User: The target is a DUF1330 domain-containing protein from the Bacteroidota/Chlorobiota group.

Target sequence: MIYWTQLIYVREGQEEVFHQFEDVVIPLIETYNGRLLFRIRPTEDSYIGQPIEKPYEVHLVEFDTEQDFIAFSHDESRKQFLPLKEQSVETSILIQGVRL

Starting minibinder: SKFENFLKTLSERIKGLTDPKEVASTAKSLFKTLVASLGEEERKELKENEAQAYYNIFREIKRNHPKIPAHYIVKAVVAIVKLLN

Predicted starting complex, target first:
């Protein structure tokens, strides 16, 4: 099992475009032996820590193998929607991990 | 716009269908008709907003057929819009 944590920072006013991107790419995860384990939008009340800026969303995704993640990341359908990501996402932090 | 009329017609035509393959083939046929009606400037404009066009077609199909797996619709839509090229 391989795990990916993503902290996602969305451009102000582009939240709907980001949601459109999610609507079409998240369903593809399961076709590559992956699972979206959780997806949250931190609120001001839930965000205790600094100094990094509060992300718009946090995702935890599990893949059976690293090759499954690589295949997902190169999916031809996903590539066609990348302009929505480029328009909406300011930056992200991507952290690879394992279950202990 | 011609694209908005296409989406309206697509919705009307797929609403009564039950087979996901028939939904996909109907959407493909209607998109071919749309592309054939476009002038060069209209085609260029659609290509420049291609990802939004993909999303709008996906949303229209998903809204009318919520039980069709979303990944099936995504892949079908991408195959359909490749006709633009």
């Amino acid at each position: 099992m391989i795990y990916w944590t993503q902290l996602i920072y969305v451009r102000e006013g582009q939240e709907e475009v980001f949601h459109q991107f999610e609507d079409v790419v998240i369903p593809l995860i399961e076709t590559y032996n992956g699972r979206l384990l959780f997806r949250i939008r931190p609120t001001e009340d839930s965000y205790i820590g600094q100094p990094i800026e509060k992300p718009y969303e946090v995702h935890l995704v599990e893949f059976d193998t690293e090759q499954d993640f690589i295949a997902f990341s190169h999916d031809e359908s996903r590539k066609q929607f990348l302009p929505l990501k480029e328009q909406s996402v300011e930056t992200s932090i991507l952290i690879q991990g394992v279950r202990l | 716009s011609k694209f908005e009329n296409f989406l309206k017609t697509l919705s009307e035509r797929i609403k009564g269908l039950t087979d996901p393959k028939e939904v996909a083939s109907t959407a493909k046929s209607l998109f071919k008709t749309l592309v054939a009606s476009l002038g060069e400037e209209e085609r260029k404009e659609l290509k420049e907003n291609e990802a939004q066009a993909y999303y709008n077609i996906f949303r229209e199909i998903k809204r009318n057929h919520p039980k069709i797996p979303a990944h099936y619709i995504v892949k079908a839509v991408v195959a359909i819009v490749k006709l633009l090229n």

Model: All structures here are computed, and each outcome is a predicted shift in binding, with nothing measured.

User: With the starting design as the baseline, what do Q52T, Y55F and F58W do?

Model: The mutant is predicted to bind far worse. In the baseline, all three sit on the binder's third helix: Gln52 hydrogen-bonds to the target's Gln20, Tyr55 lies against Gln20 and Asp23 and hydrogen-bonds to the latter, and Phe58 meets Asp23 and Val24. The mutant cannot be placed reliably, so its contacts are unknown, but phenylalanine lacks the hydroxyl that tyrosine can offer Asp23.

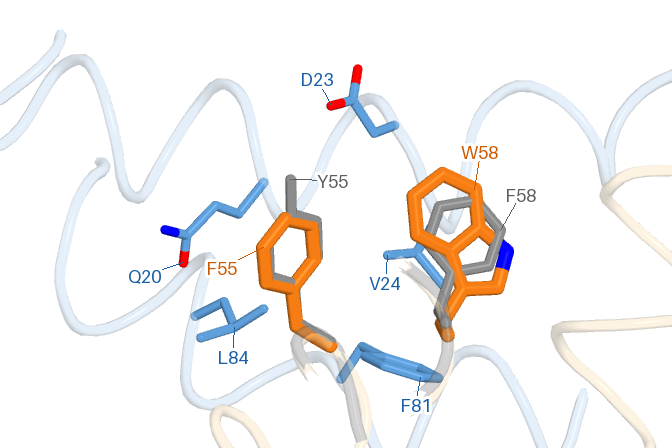
Y55F and F58W near the target's Gln20, Asp23 and Val24, with old side chains gray, new ones orange and target residues blue. Throughout, dashed lines are the polar contacts of just the one model drawn; some don't hold up in repeat predictions, and the text doesn't count them.

User: What about A51L with V74T?

Model: Predicted binding is weaker. Leu51 keeps alanine's contacts with the target's Pro83 and Leu84 and adds Phe81. On the binder's fourth helix, Thr74 still meets the target's Val24 and Leu28 and hydrogen-bonds to the Val24 backbone. However, the binder's Gln52 loses its bond to Gln20, which may outweigh these additions.

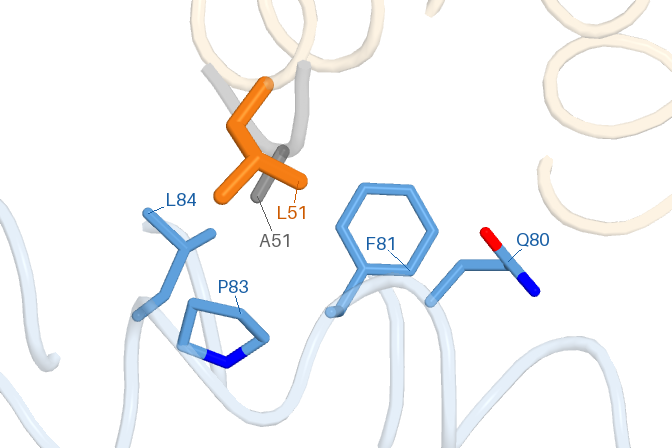
A51L beside the target's Phe81, Pro83 and Leu84.

User: And A51E, Y55F and V78Q?

Model: That is a large predicted loss, with no dependable model of the complex. Ala51 faces the target's nonpolar Pro83 and Leu84, an awkward place for a charge, and Val78 rests against its Ser77, Gln80 and Phe81. The Tyr55 hydroxyl goes too, so several causes are plausible.

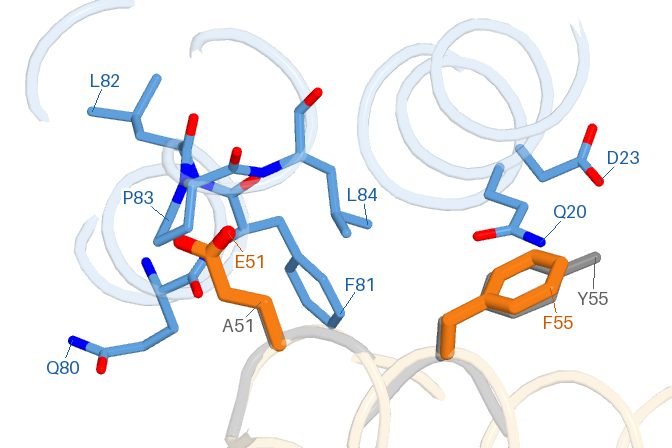
Y55F and A51E, overlaid on the baseline pose, near the target's Asp23, Pro83 and Leu84.

User: How does the mutant with Y54Q, Y55F and K75I fare?

Model: It is far inferior by the score, and its position on the target is uncertain. It gives up the Tyr54 ring that lies against the target's Gln80 and Phe81, and the lysine that meets Leu28. Y55F is common to three large losses, which casts suspicion on it without isolating it.

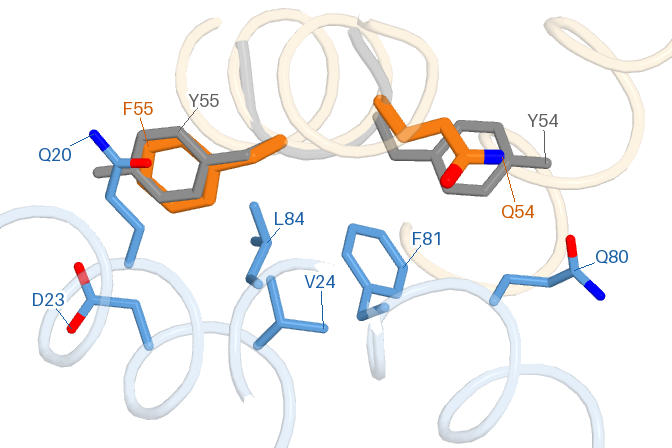
Y55F and Y54Q near the target's Asp23, Gln80 and Phe81.

User: What happens with F58G, A70Y and V74A?

Model: Together they are predicted to be strongly deleterious. Gly58 has no side chain to cover the target's Asp23 and Val24, and Ala74 only grazes Leu28 and Ser77. Tyr70 keeps the Pro27 contact, reaches Leu28 and hydrogen-bonds to the Val24 backbone. Elsewhere, the binder's His71 leaves Pro27 and Thr31, while its Val77 and Val81 reach the target's Phe81 and Gln80, respectively. These new contacts apparently cannot replace the nonpolar cover lost over Val24.

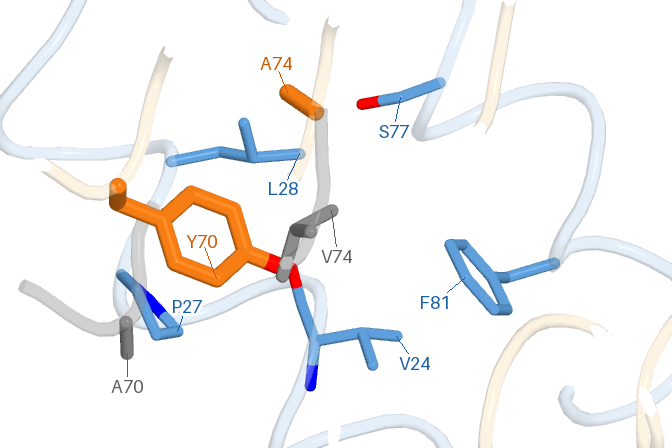
V74A and A70Y by the target's Val24, Pro27 and Leu28.

User: What do H71A, A76E and V81A give?

Model: They give a predicted gain, and this mutant becomes the baseline. His71 touches the target's Pro27, Glu30 and Thr31, whereas Ala71 keeps only Pro27. Binder positions 76 and 81, also on the fourth helix, make no lasting target contact before or after. The binder's Tyr55 now also reaches Val24, so a smaller residue at 71 may let the helices settle differently, though no single change can be credited.

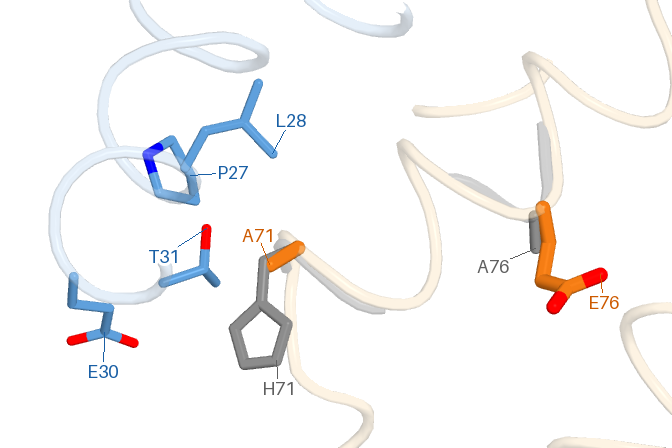
H71A and A76E, with the target's Pro27, Glu30 and Thr31.

User: On that baseline, what about Y55K and F58Y?

Model: Predicted binding is much weaker, and no trustworthy pose emerges. Lysine could in principle pair with the target's Asp23, but it lacks the flat ring that Tyr55 lays across Gln20, Asp23 and Val24. Tyr58 also brings a hydroxyl toward the nonpolar Val24.

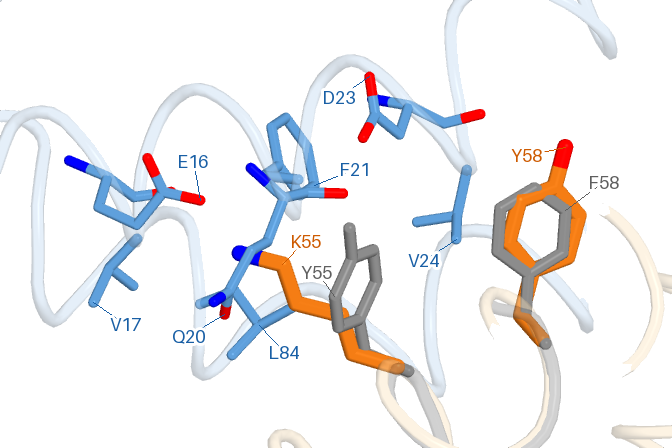
Y55K and F58Y, superimposed on the baseline pose, near the target's Gln20, Asp23 and Val24.

User: And A51N with Y55E?

Model: The pair is predicted to bind far worse, with its placement unresolved. In the baseline arrangement, Glu55 would put a negative charge beside the target's Asp23 in place of a hydrogen-bond donor. Asn51 would set a polar amide against Pro83 and Leu84.

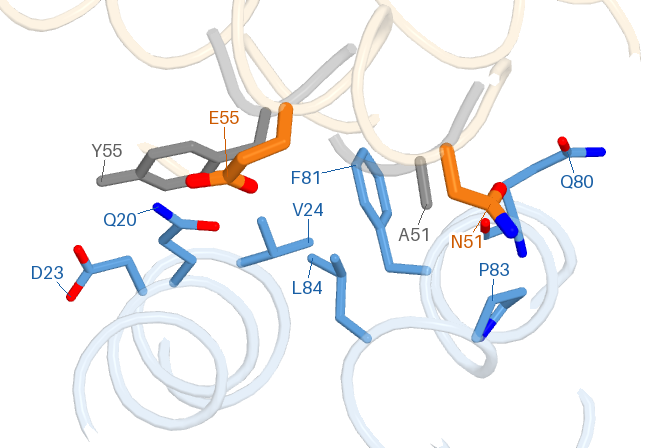
Y55E and A51N near the target's Asp23, Pro83 and Leu84.

User: How do Y54I and F58I compare?

Model: They are far inferior by the score. Ile54 keeps tyrosine's contact with the target's Phe81, while Ile58 holds Val24 but trades Asp23 for Phe81, which the binder's Val74 also reaches. The unchanged Tyr55 loses both its Val24 contact and its hydrogen bond to Asp23, suggesting that its neighbours help position it.

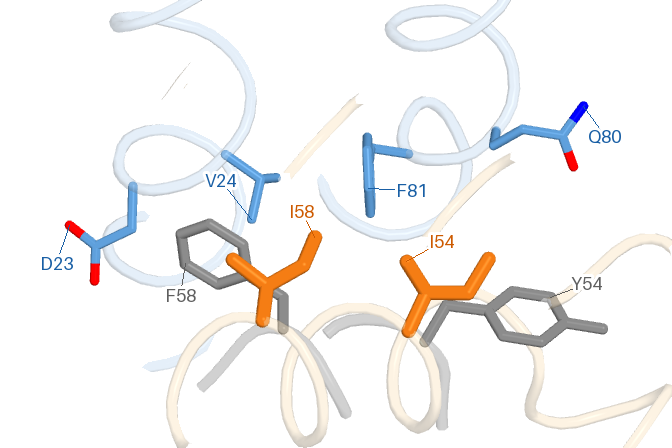
F58I and Y54I with the target's Asp23, Val24 and Phe81.

User: What is the outcome for Q52Y, F58N and V74R?

Model: It is a large predicted loss, without a credible bound arrangement. Phe58 and Val74 both cover the target's Val24, and an amide and a long charged chain probably suit that greasy surface poorly. The glutamine that bonds to the target's Gln20 is also gone.

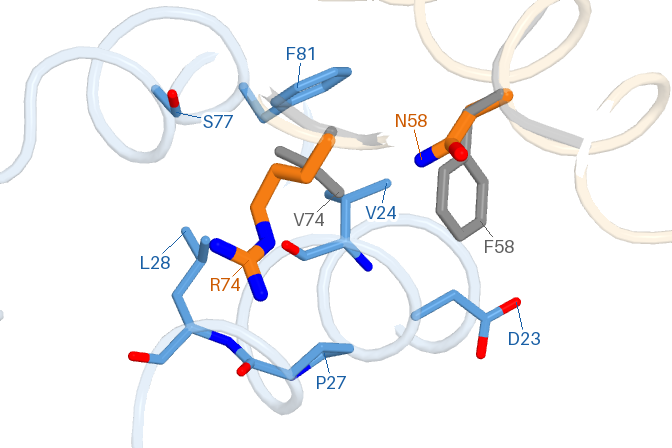
V74R and F58N, laid onto the baseline pose, around the target's Val24 and Leu28.

User: What about E50F, A70H and V74L?

Model: This mutant is predicted to bind much worse, and its contacts cannot be read with confidence. Glu50 only skims the target's Gln80, but Ala70 sits against Pro27 and Val74 against Val24 and Leu28. Enlarging both may crowd that target helix.

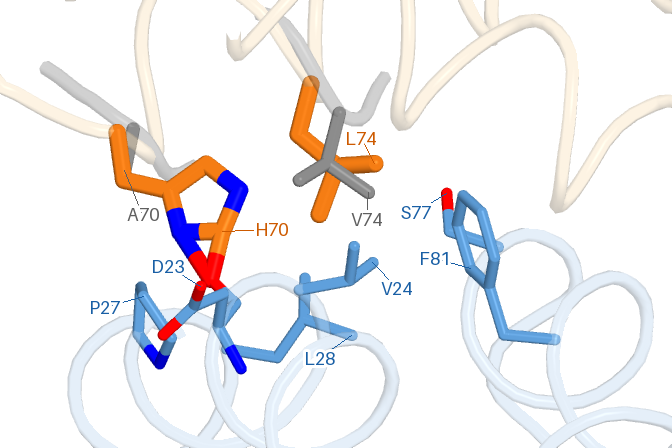
V74L and A70H beside the target's Val24, Pro27 and Leu28.

User: And Y54F with A81Y?

Model: The combination is predicted to be deleterious. Phe54 meets the target's Phe81 just as tyrosine does, and the binder's Tyr81 brushes Gln80, where alanine makes no stable contact. Such small differences do not explain the loss.

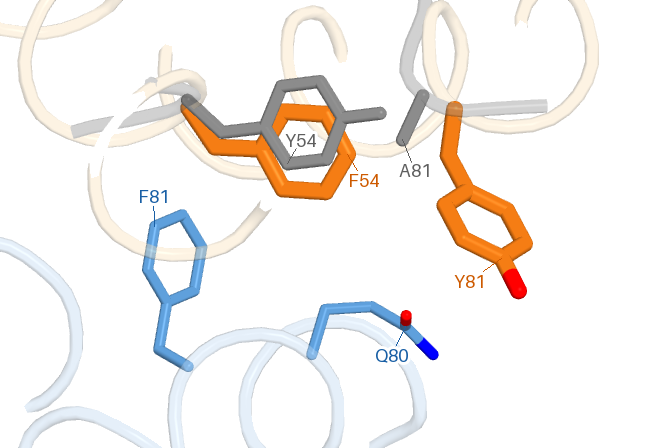
Y54F and A81Y near the target's Gln80 and Phe81.

User: What do A70H, A71L and V74T do?

Model: Predicted binding is far weaker. His70 keeps the target's Pro27 and adds Val24, including a backbone hydrogen bond, while Leu71 moves from Pro27 to Thr31. Thr74 leaves Val24 and Leu28 to hydrogen-bond with Ser77. The binder's Phe58 loses Asp23, its Tyr55 and Val77 reach Phe81, and its Val78 reaches the target's Glu76. The binder seems to shift, at the expense of the nonpolar fit at 74.

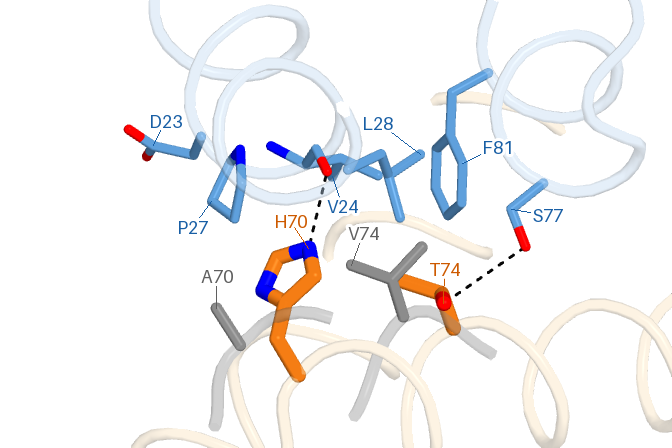
V74T and A70H with the target's Val24, Pro27, Leu28 and Ser77.

User: How about Y54F and Y55R?

Model: They are predicted to be strongly deleterious, and the docking is unreliable. Phe54 retains a ring for the target's Phe81, and arginine could form a salt bridge with Asp23. As with lysine, though, an opposite charge may be no substitute for the shape of Tyr55.

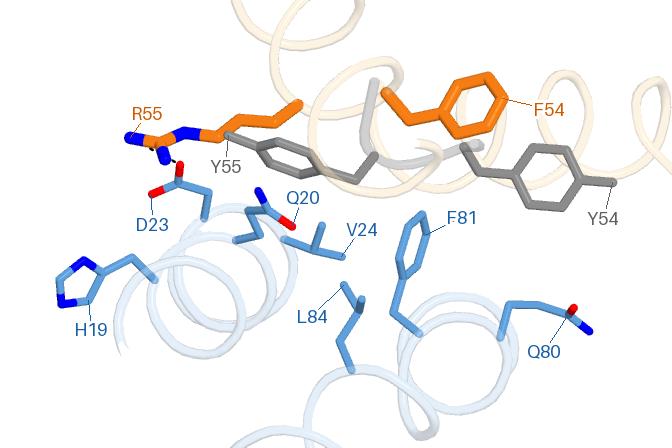
Y55R and Y54F near the target's Gln20, Asp23 and Phe81.

User: What happens with A51S, A70R and V78I?

Model: The mutant is far inferior by the score. Ser51 keeps the target's Pro83 and Leu84 and hydrogen-bonds to the Gln80 backbone, Arg70 stays on Pro27, and Ile78 adds Phe81 to valine's Ser77 and Gln80. The binder's Glu50 also gains a bond to Gln80. The contacts leave the loss unexplained, though polar groups beside nonpolar surfaces can be costly to strip of water.

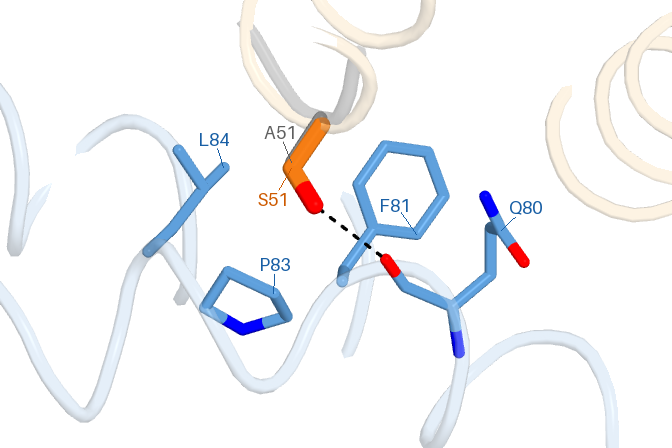
A51S by the target's Gln80, Pro83 and Leu84.

User: And V74A with A81L?

Model: That brings a large predicted loss. Ala74 makes only glancing contact with the target's Val24, Ser77 and Phe81, in place of valine's hold on Val24 and Leu28, and the binder's Leu81 finds no consistent partner. Its Tyr55 loses side-chain packing against Asp23 and its Ala71 leaves Pro27, although Tyr54 gains a hydrogen bond to Gln80. Alanine is probably too small to fill valine's place.

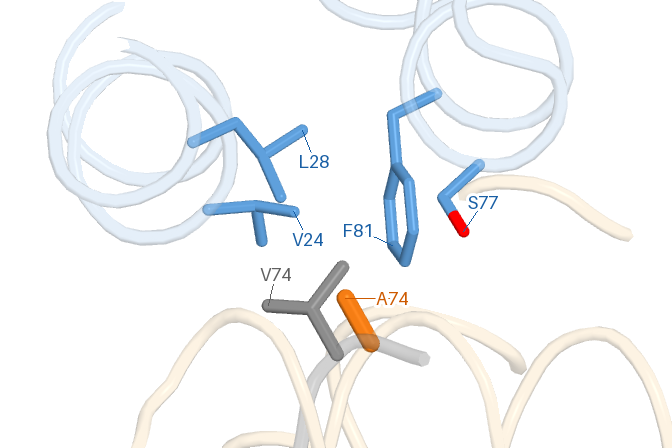
V74A among the target's Val24, Leu28, Ser77 and Phe81.

User: What about A51M, F58L and V78T?

Model: They are predicted to be about neutral, so the baseline stays. Met51 adds the target's Phe81 to Pro83 and Leu84, Thr78 keeps Ser77 and Gln80 while hydrogen-bonding to Ser77, and the binder's Ala81 reaches Gln80. Meanwhile Leu58 loses Asp23 and scarcely reaches Val24, and Tyr55 loses Val24. Gains on one side may offset losses on the other.

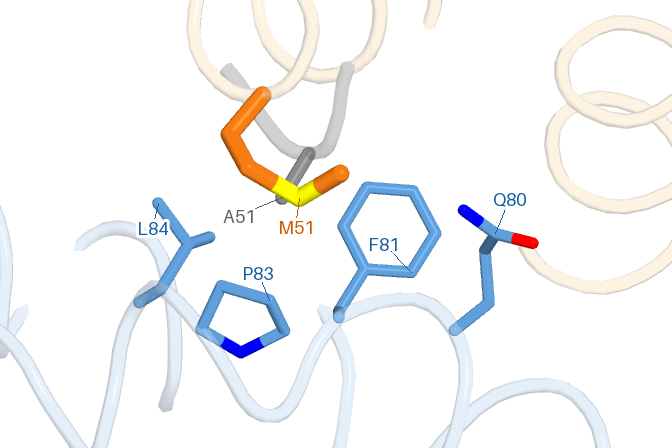
A51M against the target's Phe81, Pro83 and Leu84.

User: How do E50K and Y54S fare?

Model: This mutant is predicted to bind better and becomes the baseline. Lys50 rests against the target's Gln80, which glutamate only skims. Ser54 keeps the Phe81 contact and adds a hydrogen bond to Gln80, so a ring is not required there. Closer engagement of Gln80 may explain the gain, but the two changes cannot be separated.

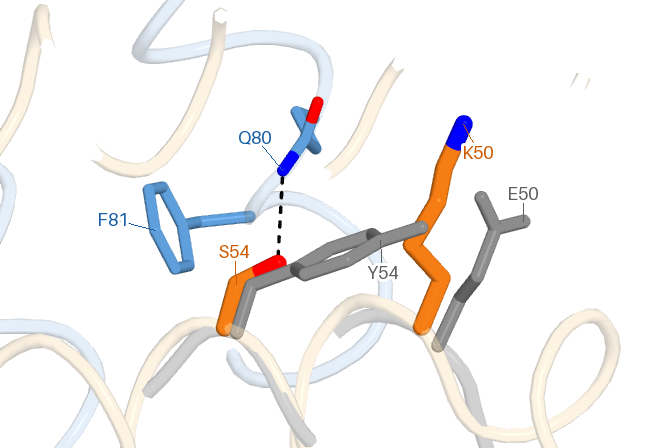
Y54S and E50K beside the target's Gln80 and Phe81.

User: Which design is best overall?

Model: The one carrying E50K, Y54S, H71A, A76E and V81A. It is predicted to bind far better than the starting design, with a confidently modelled interface.

Final sequence: SKFENFLKTLSERIKGLTDPKEVASTAKSLFKTLVASLGEEERKELKENKAQASYNIFREIKRNHPKIPAAYIVKEVVAIAKLLN

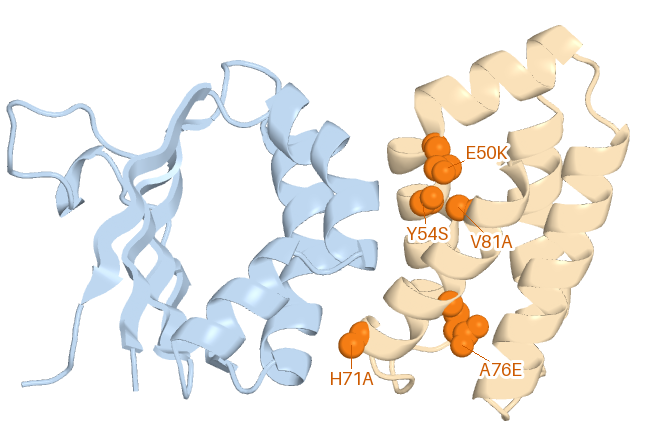
The final complex, with the target pale blue, the binder pale orange and side chains that differ from the start as orange spheres.

User: What does this target want from a binder?

Model: The predictions favor two binder helices lying across a helical surface of the target, though every inference rests on combined changes. The clearest preferences are Tyr55, offering a ring and a hydrogen bond to the target's Asp23, and Val74, a medium-sized nonpolar side chain on Val24 and Leu28. Every mutant replacing either is predicted to bind worse.

Around these, they favor Gln52 bonding to the target's Gln20, Phe58 over Asp23 and Val24, and small residues at 70 and 71 against Pro27. On the other side, they favor Ala51 on Pro83 and Leu84, Val78 on Ser77, Gln80 and Phe81, and Lys50 with Ser54 at Gln80. Met51, Leu58 and Thr78 are tolerated as a set.

They disfavor charges at 55, polar residues at 51, bulk at 70, and shrinking, enlarging or adding polarity at 74. Extra hydrogen bonds alone are a poor guide, since several mutants gain them and still show predicted losses.